Designing a minibinder against an archaeal thioredoxin family protein

The starting design is a helical minibinder that rests its second and third helices against a thioredoxin family protein from unclassified Candidatus Bathyarchaeota. All structures and binding effects here are computed, not measured.

Target sequence: MTDTYDIEELRRNSEPVSDYMSRVGGASSPFTRRLDEYALEKTAIQGLKRYVEDSVVIVFSAEWCPDCYRHVPVLSLISDATGLEVNVFGRLMRDAKNPKELWKIPPSPAEVKDFDVVRIPLIVVLNRDGAKIGEIVENPPEGQTLEEALRDILRKA

Starting binder: MARRYSRRERERLLREFMKFMEKQMREFRKMGMSEEEMRDLISTFLSELENSPDFEEALEAQKKMFRLMLENYYEYMEERRRRQ

Modelled complex:
Amino acid sequence: MTDTYDIEELRRNSEPVSDYMSRVGGASSPFTRRLDEYALEKTAIQGLKRYVEDSVVIVFSAEWCPDCYRHVPVLSLISDATGLEVNVFGRLMRDAKNPKELWKIPPSPAEVKDFDVVRIPLIVVLNRDGAKIGEIVENPPEGQTLEEALRDILRKA
Amino acid sequence: MARRYSRRERERLLREFMKFMEKQMREFRKMGMSEEEMRDLISTFLSELENSPDFEEALEAQKKMFRLMLENYYEYMEERRRRQ
Repeated sequence: MTDTYDIEELRRNSEPVSDYMSRVGGASSPFTRRLDEYALEKTAIQGLKRYVEDSVVIVFSAEWCPDCYRHVPVLSLISDATGLEVNVFGRLMRDAKNPKELWKIPPSPAEVKDFDVVRIPLIVVLNRDGAKIGEIVENPPEGQTLEEALRDILRKA
Repeated sequence: MARRYSRRERERLLREFMKFMEKQMREFRKMGMSEEEMRDLISTFLSELENSPDFEEALEAQKKMFRLMLENYYEYMEERRRRQ
């Protein structure tokens, strides 16, 4: 089922990654610690800058998830460095006892169903028409930085 | 319409919440969650709570959310280990 997502509706129902980081950040926050410690791979960033105007990134994140602490701050750095639009659906809560409706517990966003979210963070790259052109589930491919994985997705589109 | 609590009532509710958090932490510590893991989860939760304009009115919901956060972390990490 290939769908075109309504980017304006997604923007309305999510928050820019900078706002997300402000909300979950703080002096003792693992999100802030990762933000402060991470250095972007510069070659990948230069490659990304060529493609960012035609893409929107949608992220599903939970504040209790270490993979989200690890990757979402990096997306914020990427967005700052390149202008890539990154919007976050946060506050995912699992009902681990209900695998058919894993994310039914509020405040999980309704969009988890539209994107068939299973593992997080789910990072979805949409083109400006709202078609999915790639995704990163949980972690970038082994041996790659997140910025390299995003560059590869955008370059192939 | 949101209820307003006196300063004394707000202090009591915060103490109640802190006791609840300590109880949950003791339970998960016995299950093997490290102090660093718990500290990271608590820090994120408290940052979000501090930035919420409605936290005082939603004390019971916040207790539930804190417990769910710990359960979600624990079960997710156990599932990850089983996949590897």

Binder helix 2 runs along the target from R23 to R33 and also meets target E63 and W64. Helix 3 covers target W64 to D67 and the loop around target M93 and R94, ending in salt bridges. Each variant mutates the template, meaning the best binder so far, and is compared with it. Mutations carry forward only when a variant becomes the template.

Problem: What do M69→N, N72→L and R80→P do together?

Solution: They are predicted to be very damaging, and no reliable pose emerges. In the template, binder M69 and N72 lie against target W64, and binder R80 pairs with target D67. Proline cannot form that salt bridge and may also distort the helix.

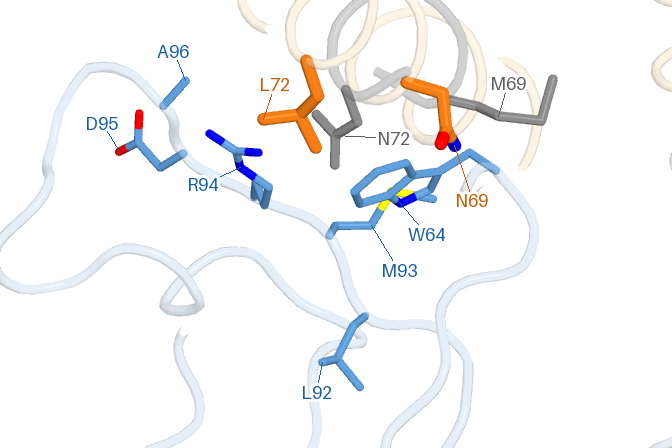
N72→L and M69→N overlaid on the template pose near target W64 and R94, with old side chains gray, new ones orange and target residues blue. Here and below, any dashes link polar atoms that lie close in one sampled model; a bond that most other predictions lack is treated as absent in the text.

Problem: How does the binder fare with S43→N, E48→M, M65→F and L68→G?

Solution: This set is expected to enhance affinity and becomes the template. Binder M48 gives up a salt bridge to target R23 but fits against target V24 and E63, plausibly relieving repulsion between the old glutamate and E63. Binder F65 keeps target M93 and trades target P107 for W64. Binder N43 still touches target S28, without the hydrogen bond, and G68 replaces a leucine that only grazed the target. No single mutation can be credited.

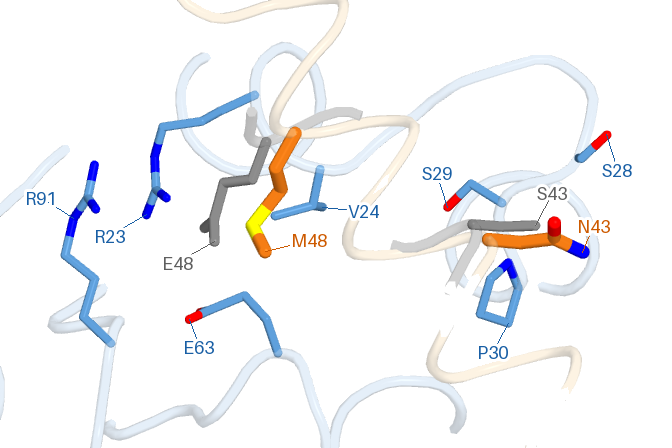
E48→M and S43→N with target R23, V24, S28 and E63.

Problem: What follows from Y76→M, E79→Q and R83→K?

Solution: The predicted effect is strongly negative. None of the new side chains holds a steady contact. The binder loses its ring against target W64 and C65, its hydrogen bond to the target I120 backbone, and its salt bridges to target R94 and E138, apparently loosening the end of helix 3.

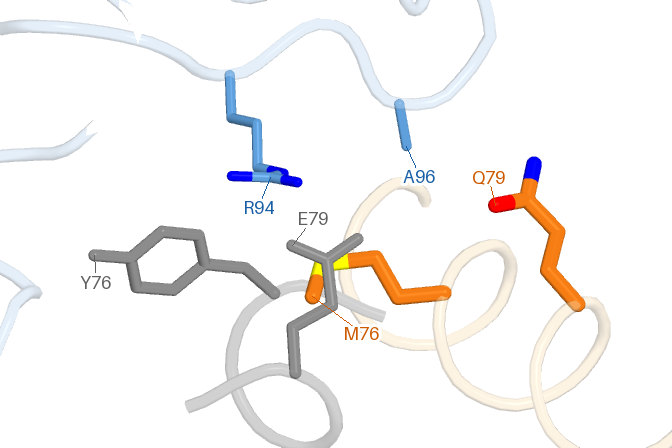
Y76→M and E79→Q near target R94 and A96, with the old binder overlaid on the new pose.

Problem: How do F45→L, F65→W, M77→F and R80→L affect binding?

Solution: They are predicted to diminish it greatly. Binder W65 adds contact with target P107, but the other new residues disengage, giving up packing on target E63, W64 and P66 and the salt bridge to target D67. Those losses probably outweigh the gain.

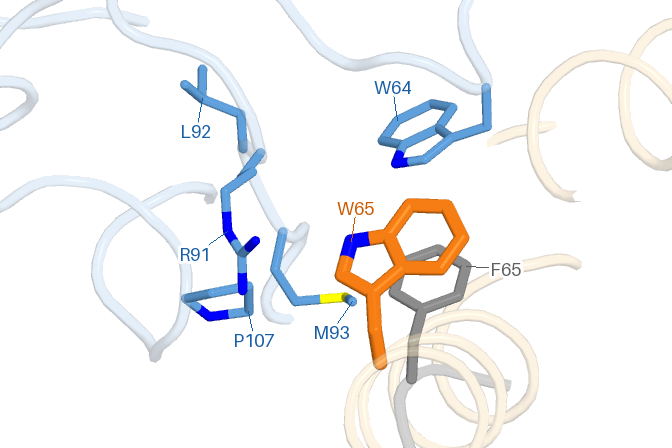
F65→W among target W64, M93 and P107.

Problem: What about E36→I, M69→L, E75→W and Y76→W?

Solution: These are predicted to be tolerated, with about no net change, so the template stays. Binder W76 keeps target W64 and R94 and reaches P66, but loses target C65 and I120. Binder L69 adds target W64, binder W75 stays on target A96, and I36 makes no lasting contact. Gains and losses seem to balance.

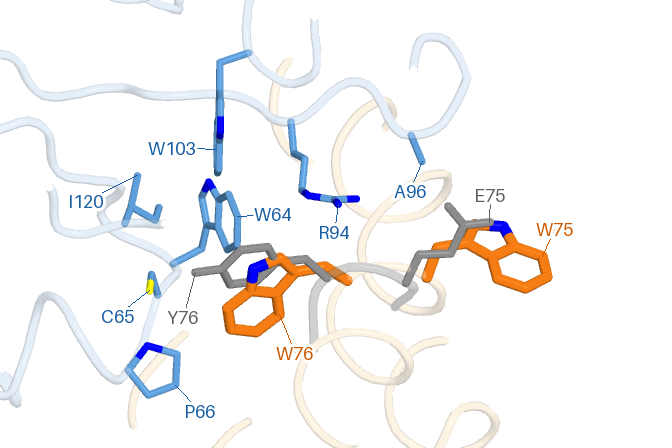
Y76→W and E75→W with target W64, P66, R94 and A96.

Problem: What is the effect of N51→K, N72→Y and E75→I?

Solution: The calculation strongly disfavors them and leaves the binder's placement uncertain. Both original asparagines hydrogen-bond to the target backbone, N51 around target R23 and N72 at target R94 and A96. Larger side chains may be unable to reproduce that close geometry.

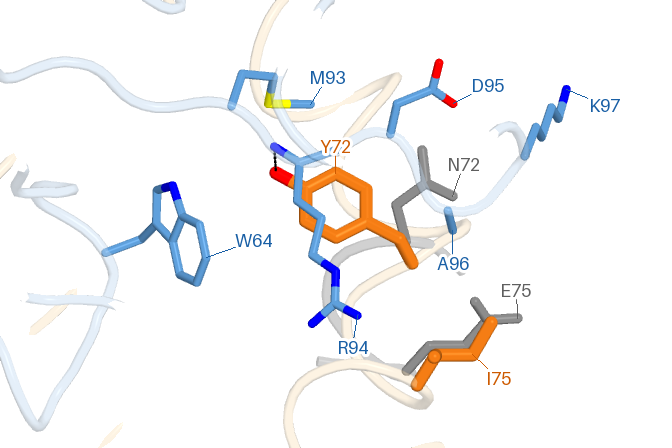
N72→Y and E75→I beside target R94, D95 and A96.

Problem: How does a variant with F45→V, F65→I, M69→L and R83→K compare?

Solution: It is expected to reduce affinity sharply and has no dependable pose. The template's F45 and F65 both touch target W64, and smaller, β-branched replacements may cover it poorly. Lysine might also pair less well than binder R83 with target E138.

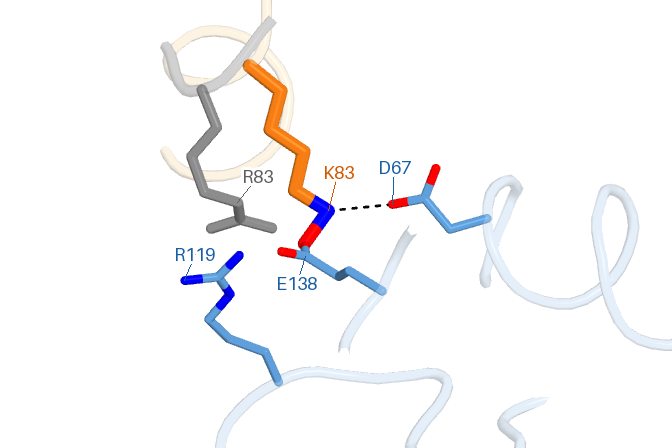
R83→K near target D67, R119 and E138.

Problem: What happens with D40→E, N43→T and N72→F?

Solution: The predicted effect is heavily negative, with no clear binding arrangement. Binder D40 had paired with target R33, and binder N43 had rested on target S28. Glutamate preserves the charge, but phenylalanine lacks the amide of binder N72, a possible liability beside the target backbone at R94 and A96.

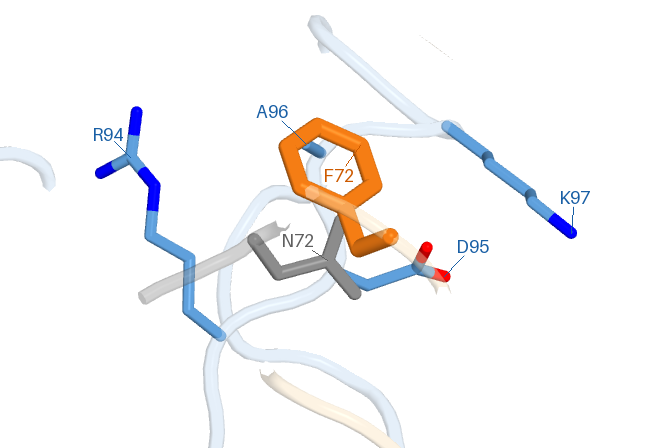
N72→F overlaid on the template pose beside target R94, D95 and A96.

Problem: Where do D40→R, N43→Q, M48→E and F65→M lead?

Solution: Binding is predicted to diminish steeply, and the binder cannot be placed reliably. In the template pose, binder R40 would face positive target R33, and binder E48 would return beside negative target E63. Repulsion is a reasonable suspect, although the starting design docks with both E48 and M65.

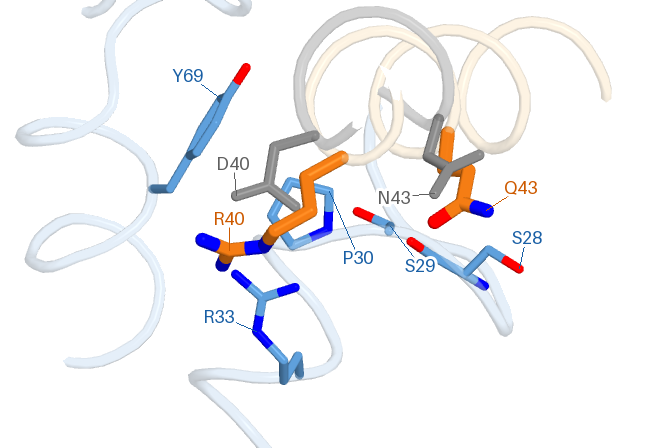
D40→R and N43→Q overlaid on the template pose near target S28, P30 and R33.

Problem: What do Q62→H, Y76→W and R80→K do together?

Solution: They are predicted to boost binding, and this variant becomes the template. Binder W76 lies across target W64, C65 and P66, a nonpolar patch that may suit its broad ring, though the hydrogen bond to target I120 goes. Binder K80 keeps the salt bridge to target D67, and H62 has no stable contact. Binder F65 shifts from target W64 to R91 and P107. Since W76 also appeared in a neutral variant, it cannot take sole credit.

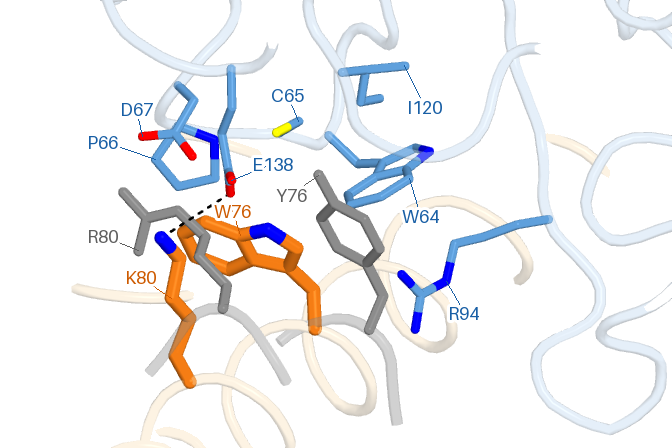
Y76→W and R80→K with target W64, C65, P66 and D67.

Problem: How does the binder fare with M48→W, N51→D, F65→S and R83→K?

Solution: The set is predicted to be highly damaging, leaving the pose unresolved. Serine is probably too small to replace binder F65 against target R91, M93 and P107. Unlike that of binder N51, an aspartate side chain cannot donate hydrogen bonds to the target backbone, and tryptophan may crowd target V24.

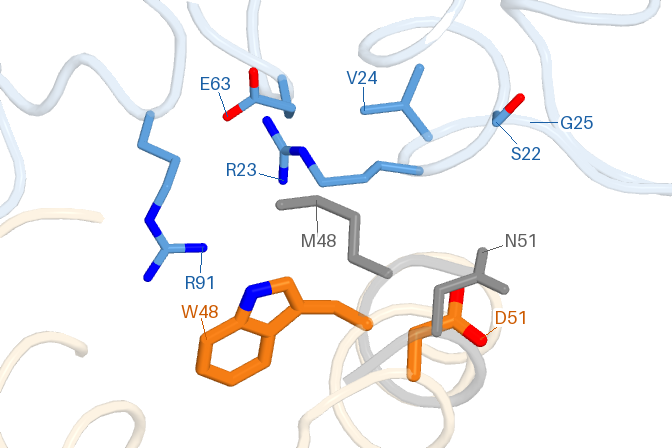
M48→W and N51→D overlaid on the template pose near target S22, R23, V24 and E63.

Problem: What follows from S47→N, N72→I and R83→Y?

Solution: They are expected to reduce affinity greatly, and no convincing complex forms. Isoleucine cannot supply the side-chain hydrogen bonding of binder N72 near target W64 and R94, nor can tyrosine form the salt bridge to target E138. The hydrogen bond from binder S47 to target G25 may suffer too.

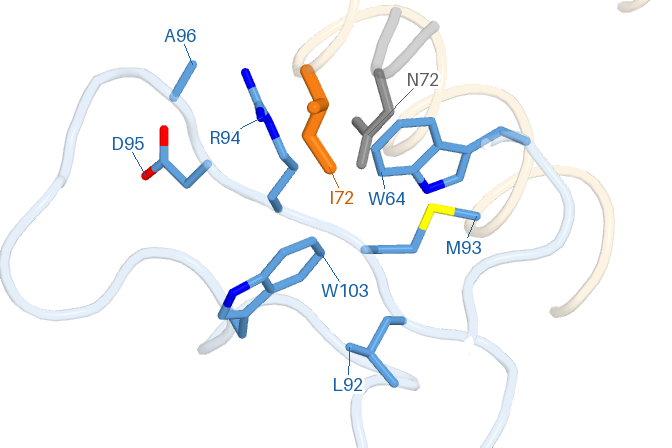
N72→I overlaid on the template pose near target W64 and R94.

Problem: What about N43→V, F65→K, Y73→K and E75→K?

Solution: This variant is heavily disfavored by the calculation and finds no settled pose. Lysines replace residues that lay against target M93, P107, P66 and A96. Charge probably suits these nonpolar surfaces poorly, and binder K65 would also sit near positive target R91.

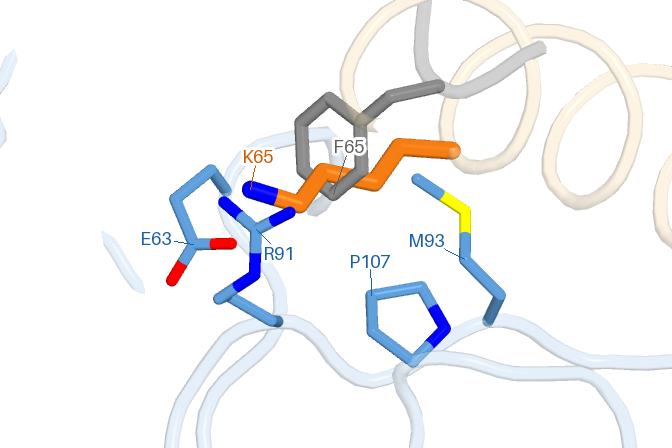
F65→K overlaid on the template pose among target R91, M93 and P107.

Problem: What is the effect of G68→K, M69→R and E75→R?

Solution: The predicted effect is large and negative, with the placement in doubt. Binder M69 had nestled against target E63 and W64. The new long, positive side chains may crowd the interface or repel the target loop carrying R91 and R94.

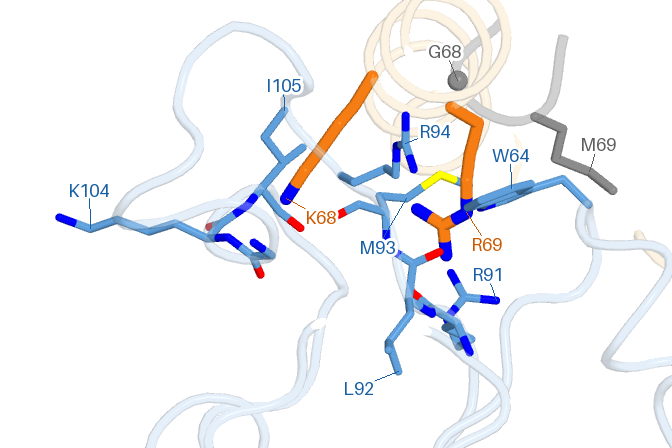
M69→R and G68→K overlaid on the template pose near target W64, R91, M93 and R94.

Problem: How do N43→S, S47→K, N72→H and E79→D affect binding?

Solution: They are predicted to diminish it severely, and no trustworthy pose results. Binder N43, S47 and N72 all hydrogen-bond to the target backbone, at S28, G25 and R94 respectively. Changing their shapes may upset that fit, while aspartate could fall short of target R94.

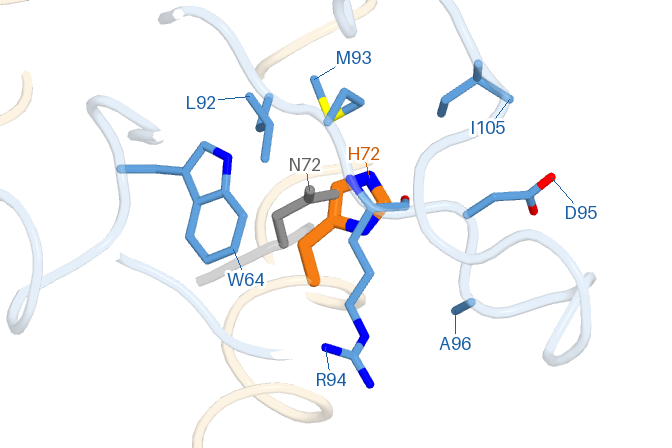
N72→H beside target W64, M93 and R94.

Problem: What happens with F65→V, Y73→M, E79→Y and R83→F?

Solution: The calculation disfavors them by a wide margin. Binder M73 retains target P66, but binder V65 merely brushes target M93, and the salt bridges to target R94 and E138 vanish. Lost packing and lost charge pairing probably both contribute.

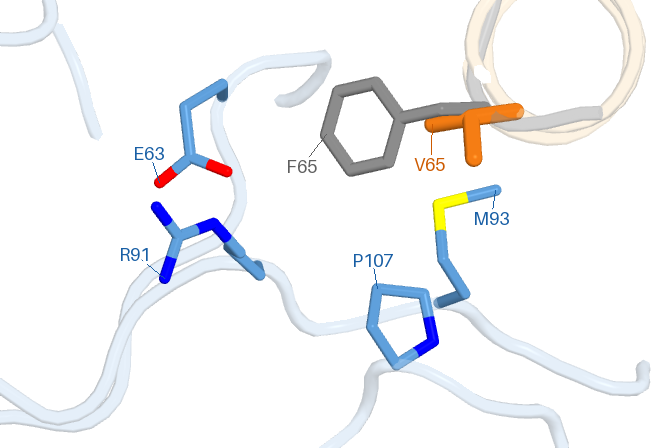
F65→V with target R91, M93 and P107.

Problem: Where do L41→N, Y73→W, E79→M and K80→L lead?

Solution: They are predicted to be very damaging, without a well-defined pose. A polar residue replaces binder L41 against target W64, while nonpolar ones replace the charged partners of target R94 and D67. The chemistry appears mismatched in both regions.

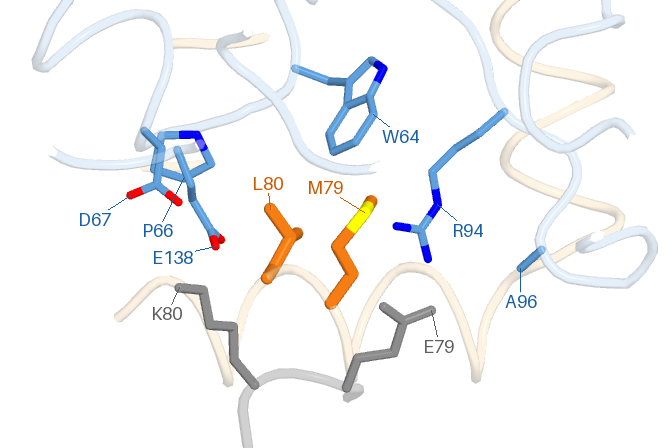
E79→M and K80→L overlaid on the template pose near target D67 and R94.

The best design overall combines S43→N, E48→M, M65→F and L68→G with Q62→H, Y76→W and R80→K. It is predicted to bind far better than the starting design, and its interface is modelled with confidence.

Final binder: MARRYSRRERERLLREFMKFMEKQMREFRKMGMSEEEMRDLINTFLSMLENSPDFEEALEAHKKFFRGMLENYYEWMEEKRRRQ

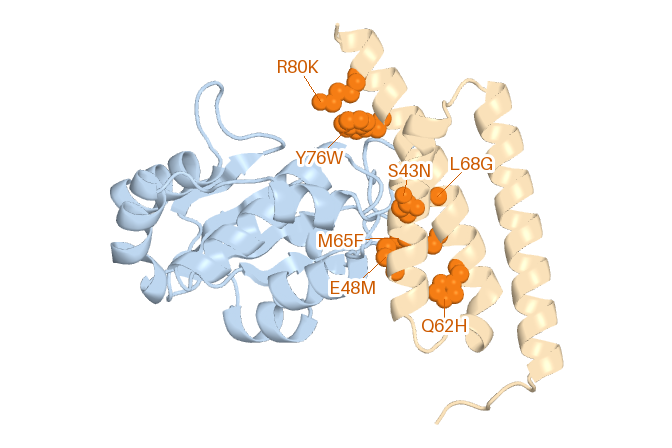
The final complex, with the target pale blue, the binder pale orange and side chains that differ from the start as orange spheres.

Because mutations always came in groups, the preferences of single positions are inferences. The predictions favor nonpolar cover for target W64 and its neighbors, supplied by binder L41, M69, Y73 and a large aromatic residue at 76. They also favor phenylalanine at binder 65 against target M93, and uncharged methionine at binder 48 beside target E63.

Around that core, they favor compact polar side chains at binder 43, 47, 51 and 72 that hydrogen-bond to the target backbone. Every variant replacing N72 lacks a reliable pose. At the edges they favor complementary charges: binder D40 with target R33, binder E79 with target R94, lysine or arginine at binder 80 with target D67, and binder R83 with target E138. They disfavor combinations that remove these pairs, shrink binder 65, put proline in helix 3, or add positive charge facing the target's arginines and nonpolar patches.